User: A methionine at the very start of the target, a globin domain-containing protein from Marivita, lies within the site for this antibody Fv. What surrounds it?

Target: MLTTPQVELIQNSFTAAVTARDDLVTDFYQTLFLKAPSVRGMFKEDISDQSEKLAAILQLAVQKLGDLEALVGPLHALGAQHVEYGAEPGHYTAVAETLVECLARAVGPDWTEDHAAAWNNAFTFIAQTMLDGADMAAPRQ

Starting design: VH: DVQLQESGPGLVKPSQSLSLTCTVTGYSITSVSVWNWIRQFPGNELEWMGYIRDSGSTYYNPSLKSRISITRDTSKNQFFLQLNPVTTEDTATYYCARMFSGYFILDYWGQGTLVTVSA VL: DIKMTQSPSLMSASPGEKVTMTCSASSSVFPVYWYQQKPRSSPKPWIYLTSNLASGVPARFSGSGSGTSYSLTISSMEAEDAATYYCQQKSRRLLTFGAGTKLEIK

In silico complex, binder last:
């Protein structure tokens, strides 16, 4: 589970990253599609709408890290929606690695191994909760 | 302070029904969690038996699917295991355990209750 | 369904030795969980999400792995680490445990 210091690390570094760059989501998609070309088919040709949704969901998730129970419902719903796109567990790993890379790049010299560990913990929680939601939406309970 | 406590008969005859209760304190069983039954055989092998979610939906180990039922009483903050019929191969220590949705670690376990199935 | 195979089933280590035990899955899984159990006690959460230590777990423990191969490592064995360690995965709605590795102190 995330500790109070880990939540603070994530929230402070997120603020630093979005303050330092106005293109963080663009950098994310460019990096993701280079690292994992197979996931490109899960996204629309024009990603502007998905980019806005990703940014909003990430901001909400970061704000609510002090209350993970409140995130479960929304993340279940998001995971169920992604069943239609053919999302697999390996896709969430690629997304998490890419997000950490982009955040580290945006934060710069202040980024530490503690930041990476905290963000990886949070992203794995998000991914596992979304996969649980996708599983609940599957035809056989 | 989440706490789980198993209760029920420690001796059951073959062909009868095994019924156990897990009483949960310090956390509502309708909150965002998954409530498990796990057993440990005399040789120390662990077997997940099934769970009931905060929604009330149940999922069972396929090896037990015709014999197992997991139910709950939200007013008493309890969930239950029924295994019917039992054989001597069902002799084990039975645990109830919580799994937080998201991390899916079994983070709170009861102390376990030994159930012996013998004539 | 996914089978989790732990190796070795039994091992011994002297104080100060590095200990590594493995957990292999019959197909790709992620993440993997580890539990410590001492005699007459319930299993305790030990490592979650493959590499994160549960509350109260000493820093000498680490977890790693991906795909079908996972490990638990103790950088320097202490007497209190003697216990049985179980790995576990969750695939969709099914939880599967390994058979355990019993670790003894020499």
């Amino acid at each position: 589970m995330l500790t109070t210091p880990q939540v603070e690390l994530i929230q402070n570094s997120f603020t630093a990253a979005v303050t330092a760059r106005d293109d963080l989501v663009t950098d994310f998609y460019q990096t993701l599609f280079l690292k994992a070309p197979s996931v490109r088919g899960m996204f629309k040709e024009d990603i502007s709408d998905q980019s806005e949704k990703l940014a909003a969901i990430l901001q909400l998730a970061v704000q609510k890290l002090g209350d993970l129970e409140a995130l479960v419902g929304p993340l279940h719903a998001l995971g169920a929606q992604h069943v239609e796109y053919g999302a697999e567990p390996g896709h969430y790993t690629a997304v998490a690695e890419t997000l950490v890379e982009c955040l580290a790049r945006a934060v710069g010299p202040d980024w530490t191994e503690d930041h990476a560990a905290a963000w990886n913990n949070a992203f794995t929680f998000i991914a596992q909760t979304m996969l649980d939601g996708a599983d609940m939406a599957a035809p056989r309970q | 302070d989440v706490q789980l406590q198993e209760s029920g008969p420690g001796l059951v005859k073959p062909s009868q029904s095994l019924s156990l209760t897990c009483t949960v304190t310090g956390y509502s069983i309708t909150s965002v969690s998954v409530w498990n039954w796990i057993r440990q055989f005399p040789g120390n092998e662990l077997e997940w038996m099934g769970y009931i979610r905060d929604s009330g939906s149940t999922y069972y180990n396929p090896s037990l699917k015709s014999r197992i039922s997991i139910t709950r009483d939200t007013s008493k903050n309890q969930f239950f295991l029924q295994l019917n019929p039992v054989t001597t191969e069902d002799t084990a220590t039975y645990y109830c355990a919580r799994m937080f949705s998201g991390y899916f670690i079994l983070d709170y376990w009861g102390q376990g209750t030994l159930v012996t199935v013998s004539a | 369904d996914i089978k989790m195979t732990q190796s070795p089933s039994l091992m011994s280590a002297s104080p100060g030795e590095k200990v590594t035990m493995t957990c292999s899955a019959s197909s790709s899984v992620f993440p993997v969980y580890w539990y410590q159990q001492k005699p007459r006690s319930s299993p305790k959460p030990w490592i979650y999400l493959t590499s994160n230590l549960a509350s109260g777990v000493p820093a000498r423990f680490s977890g790693s792995g991906s795909g079908t191969s996972y490990s638990l490592t103790i950088s320097s064995m202490e007497a209190e680490d003697a216990a049985t360690y179980y790995c576990q995965q969750k695939s969709r709605r099914l939880l599967t445990f390994g058979a355990g590795t019993k670790l003894e102190i020499k």

Advisor: That residue, M1, joins L68 and F125 in a hydrophobic patch that meets H:F100 and H:Y103. Farther along lie the polar N121 and Q128 and the acidic D132 and D135. H: and L: mark the binder's heavy and light chains, each numbered sequentially; unprefixed residues are the target's. All structures and binding changes here are predictions, based on how a model rates each variant's interface, and none is measured.

User: What does L:R92Q+L:R93G do?

Advisor: Both arginines, in light CDR3, form salt bridges with D135. The modelled interaction gets much weaker, with no reliable pose. Removing both positive charges beside that aspartate is a likely cause.

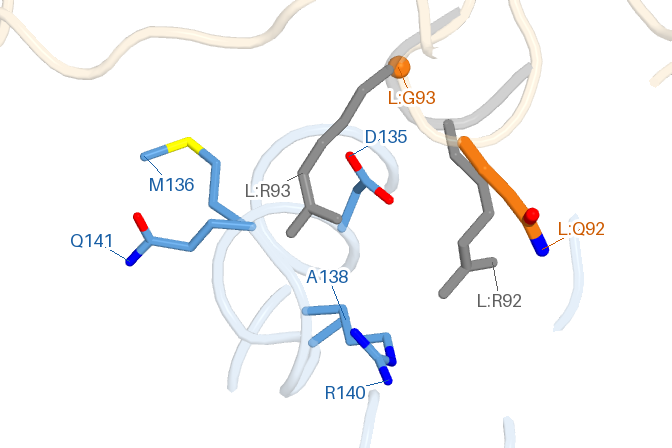
L:R92Q+L:R93G overlaid on the earlier pose near D135, with old side chains gray, new ones orange and target residues blue. Each close-up shows one of several predicted models, with close polar atoms joined by dashes; the description keeps to bonds found in a majority of the models.

User: And H:Y27F+H:Y59E+H:G102R?

Advisor: H:Y27 hydrogen-bonds to E69, H:Y59 has no steady contact, and H:G102, in heavy CDR3, grazes F125, Q128 and T129. This variant has a far weaker modelled interaction and cannot be placed confidently. Arginine may not fit where glycine sits, though the other replacements could contribute.

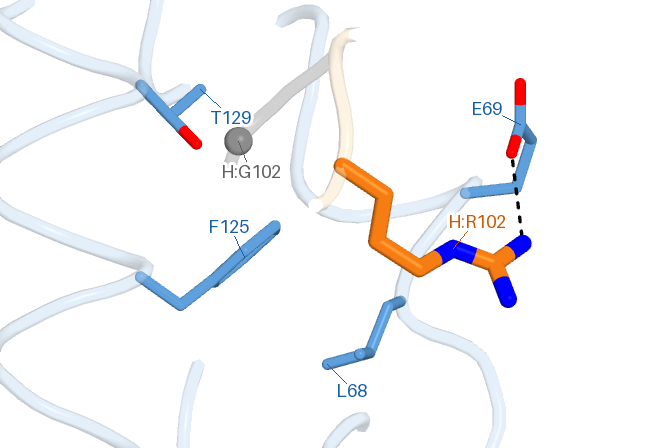
H:G102R near L68, E69, F125 and T129.

User: How about H:Y59D+L:L94T?

Advisor: Neither original residue, in heavy CDR2 and light CDR3 respectively, touches the target steadily. The modelled interaction gets stronger, making this the best design so far. H:D59 forms a salt bridge with R140, while L:T94 makes no steady contact. L:R93 gives up its D135 salt bridge and lies against R140. The new charge pair probably helps, although it is not tested alone.

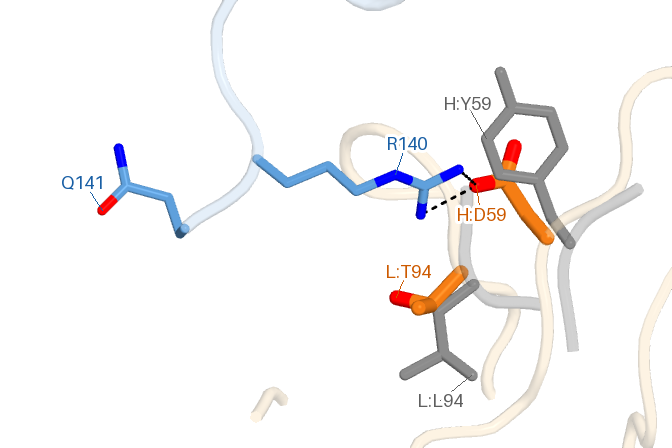
H:Y59D+L:L94T with R140 and Q141.

User: What happens on adding H:V34I+H:D107E?

Advisor: H:V34, in heavy CDR1, has no steady contact, and H:D107 only brushes M1. Together the replacements strengthen the modelled interaction, and both carry forward. Their own contacts are unchanged, but H:S101 gains hydrogen bonds to H76 and D132, so they may act by adjusting heavy CDR3.

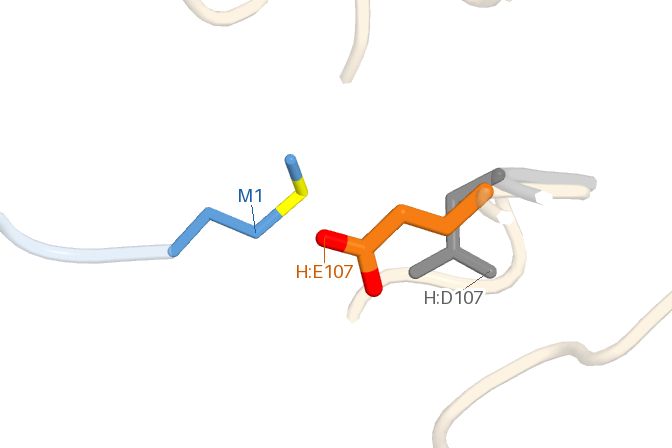
H:D107E beside M1.

User: What about H:D59R+H:G102L?

Advisor: H:D59 pairs with R140, and H:G102 lightly touches the helix from T124 to T129. Against the best design so far, the modelled interaction weakens sharply, and no dependable pose emerges. Arginine could repel R140, and leucine could crowd the helix.

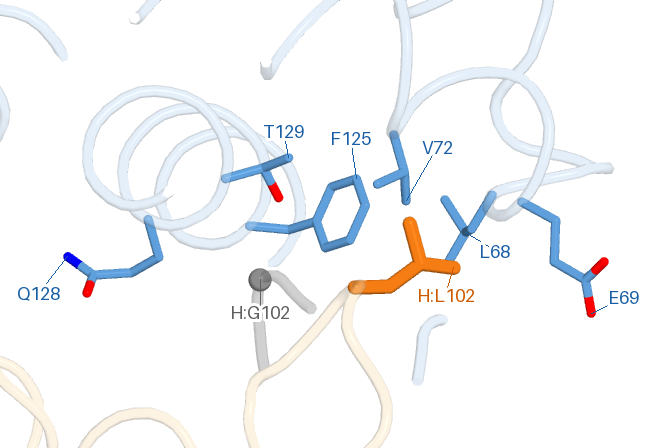
H:G102L overlaid on the earlier pose near F125, Q128 and T129.

User: And H:E107K+L:F30A+L:R93D?

Advisor: H:E107 grazes M1, L:F30 rests on T124, and L:R93 hydrogen-bonds to the backbone of D135, M136 and A138, close to the like-charged R140. The result is a much weaker modelled interaction. L:D93 does form a salt bridge with R140, but L:A30 only skims Q128, and H:K107 still grazes M1. Lost aromatic packing and backbone bonds may outweigh the new pair.

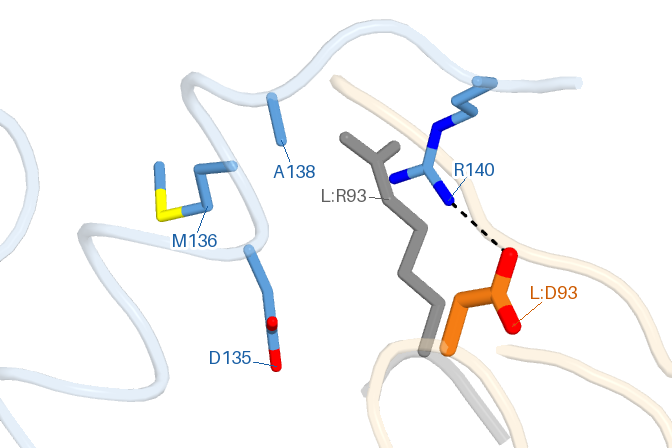
L:R93D near D135, M136, A138 and R140.

User: What comes of H:G102F+H:Y103S?

Advisor: The glycine lies by the helix, while H:Y103 covers M1, L68 and F125 and hydrogen-bonds to N121 and the L2 backbone. The modelled interaction gets far weaker, leaving the pose uncertain. Serine cannot fill the tyrosine's space, and a ring at H:102 probably lacks room.

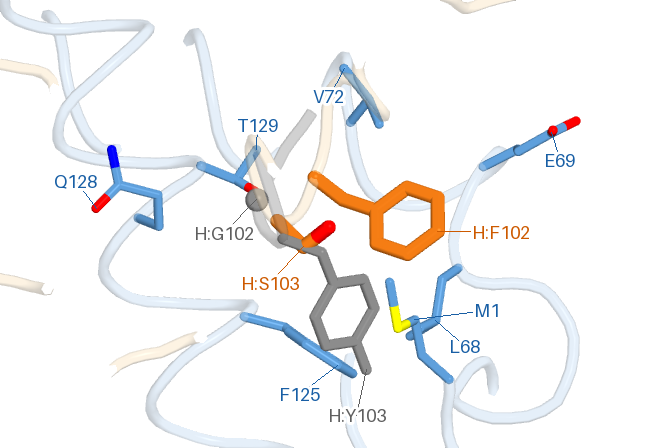
H:G102F+H:Y103S near M1, L68 and F125.

User: How does H:G102N+L:R93K fare?

Advisor: These replace the same glycine by the helix and the arginine that bonds to the backbone around M136. Here the modelled interaction weakens greatly, without a trustworthy pose. Lysine keeps the charge but offers fewer hydrogen-bonding options. Still, every variant replacing H:G102 has fared badly, suggesting that tight space or backbone shape calls for glycine.

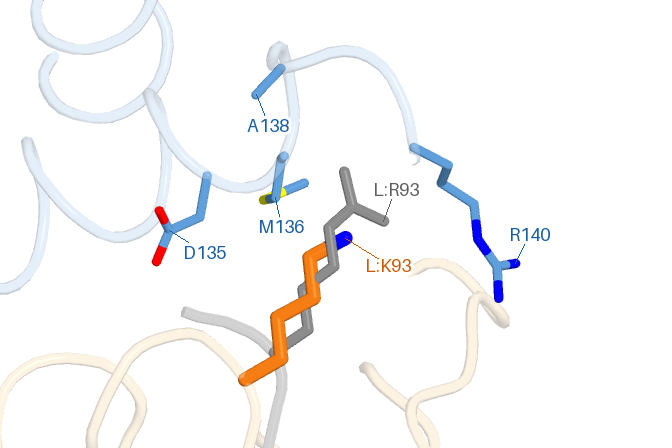
L:R93K near D135, M136, A138 and R140.

User: And H:S101E+H:F104I?

Advisor: In heavy CDR3, H:S101 touches V72 and hydrogen-bonds to H76 and D132, while H:F104 lies against Q128 and D132. The pair makes the modelled interaction much weaker. H:E101 touches V72 and H76 without those bonds, and H:I104 keeps only Q128. Both lose D132, whose charge may also disfavor a nearby glutamate.

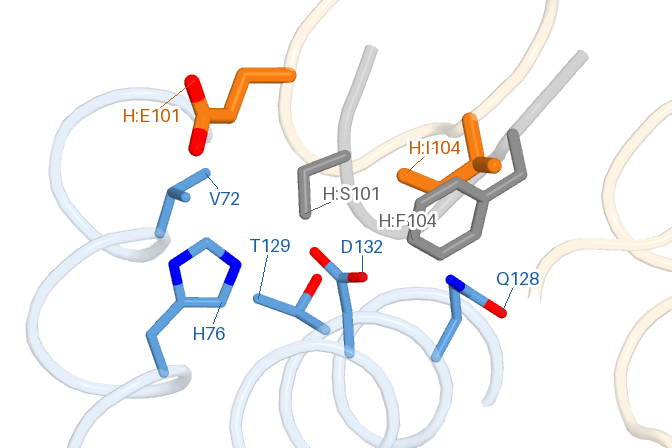
H:S101E+H:F104I among V72, H76, Q128 and D132.

User: What about H:Y103L+L:R92K?

Advisor: The tyrosine spans the hydrophobic patch and bonds to N121 and L2; the arginine pairs with D135. The modelled interaction gets weaker. H:L103 reaches only M1, and L:K92 touches D135 without a salt bridge. Hydrophobicity alone seems a poor substitute for tyrosine's reach and hydrogen bonding.

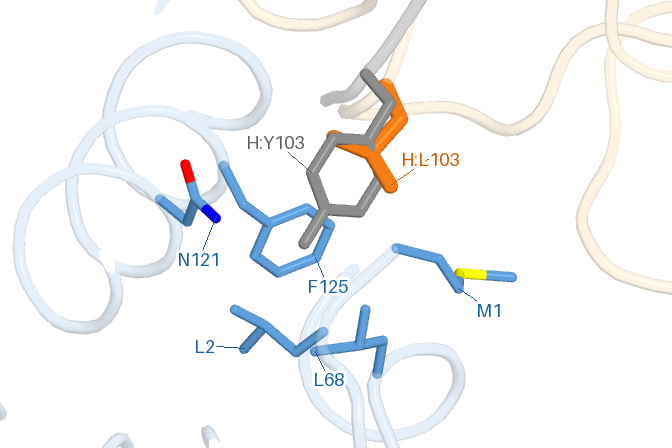
H:Y103L near M1, L2, L68, N121 and F125.

User: What does H:Y27L+L:K90R+L:R93W do?

Advisor: H:Y27 bonds to E69, L:K90 forms a salt bridge with D132, and L:R93 bonds to the backbone around M136. The modelled interaction stays about the same, so the replacements are not kept. H:L27 loses E69, L:R90 preserves the bridge, and L:W93 lies against D135 and R140. Tryptophan's broad surface may compensate for the lost hydrogen bonds.

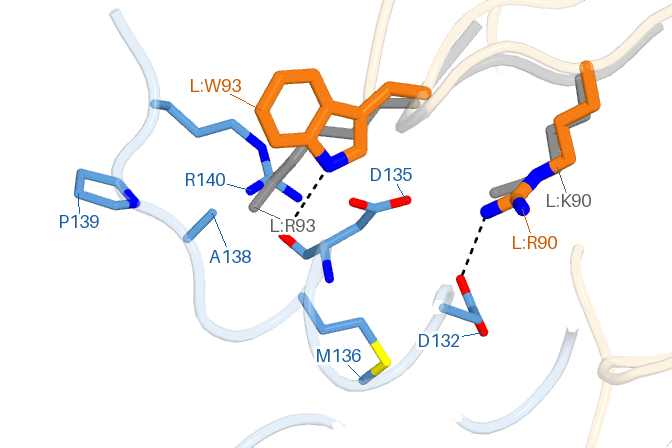
L:K90R+L:R93W near D132, D135 and R140.

User: And H:F104M+L:P31A+L:Y33D?

Advisor: H:F104 contacts Q128 and D132. In light CDR1, L:P31 touches Q128, and L:Y33 has no steady contact. A stronger modelled interaction makes this the best design so far. H:M104 keeps both contacts, while neither new light-chain residue touches the target steadily. The H:G102 backbone gains a hydrogen bond to T129 and L:F30 reaches A127, though H:S101 loses its bonds. The loops may settle more favorably, but no single replacement can be credited.

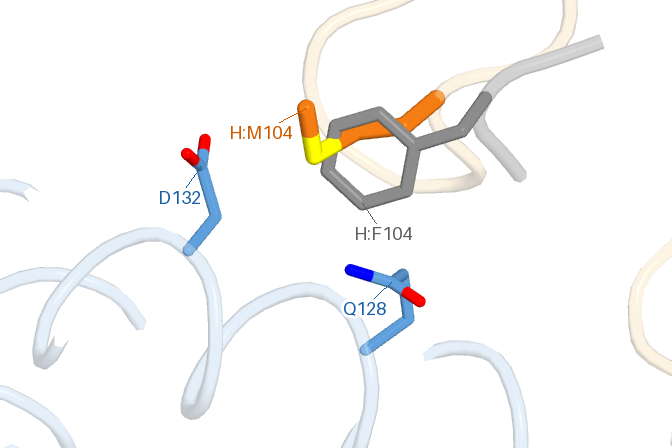
H:F104M beside Q128 and D132.

User: How about H:R53I+H:M104H?

Advisor: H:R53, in heavy CDR2, forms a salt bridge with D132 and rests on M136; H:M104 contacts Q128 and D132. This weakens the modelled interaction. H:H104 adds hydrogen bonds to both its partners, but H:I53 has no steady contact, and the bond from H:G102 to T129 disappears. Losing the arginine's charge and reach plausibly costs more than histidine supplies.

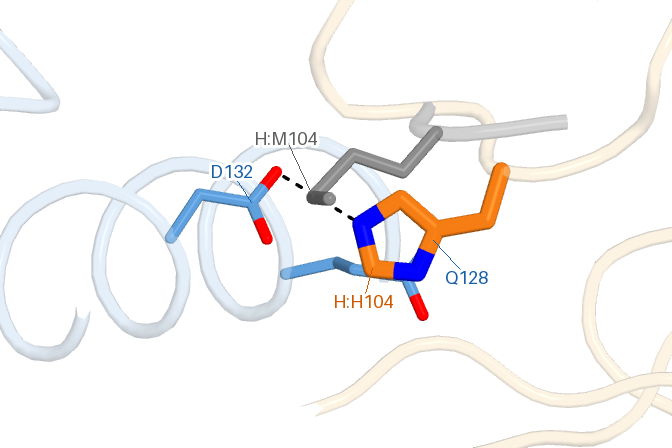
H:M104H beside Q128 and D132.

User: And H:Y60S+L:R92K?

Advisor: H:Y60 has no steady contact, and L:R92 now bonds to D135 through its own backbone. The modelled interaction is essentially unchanged, and neither replacement is kept. H:S60 also stays clear, and L:K92 retains the bond, as expected for one that needs no particular side chain.

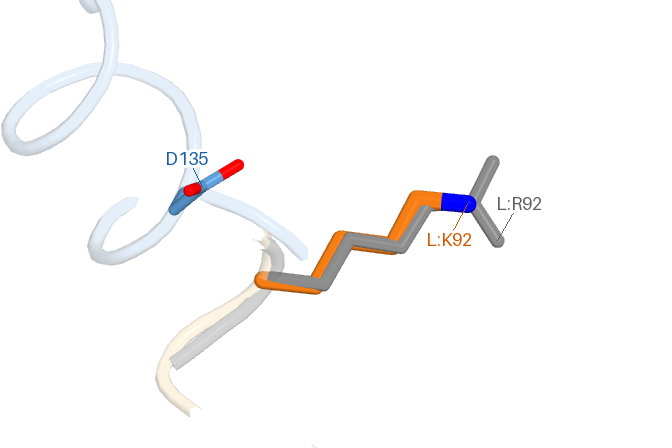
L:R92K beside D135.

User: Which design is best overall?

Advisor: The one carrying H:V34I+H:Y59D+H:F104M+H:D107E+L:P31A+L:Y33D+L:L94T. Its modelled interaction is much stronger than the starting design's, and its interface is confidently predicted.

Final design: VH: DVQLQESGPGLVKPSQSLSLTCTVTGYSITSVSIWNWIRQFPGNELEWMGYIRDSGSTDYNPSLKSRISITRDTSKNQFFLQLNPVTTEDTATYYCARMFSGYMILEYWGQGTLVTVSA VL: DIKMTQSPSLMSASPGEKVTMTCSASSSVFAVDWYQQKPRSSPKPWIYLTSNLASGVPARFSGSGSGTSYSLTISSMEAEDAATYYCQQKSRRTLTFGAGTKLEIK

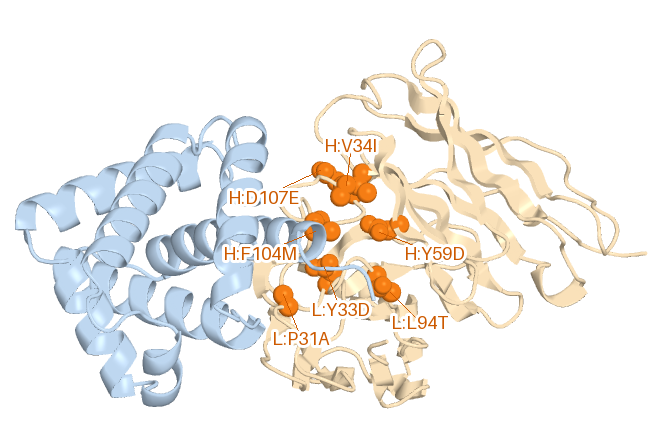
The final complex, with the target pale blue, the binder pale orange and side chains that differ from the start as orange spheres.

User: What does this target want from a binder?

Advisor: The predictions favor aromatics at H:F100 and H:Y103 over M1, L68 and F125, with the tyrosine also bonding to N121. They favor glycine at H:102, methionine at H:104 against Q128 and D132, and a ring at L:F30 along T124 and A127. The charged residues suit opposite charges: H:R53 for D132 and H:D59 for R140. L:92 tolerates arginine or lysine in the final design, and L:93 accepted tryptophan in an earlier one.

They argue against enlarging H:G102, shrinking H:Y103 or L:F30, placing an acid at H:101, and removing both arginines near D135. Because replacements always came in groups, these preferences for single positions remain inferences.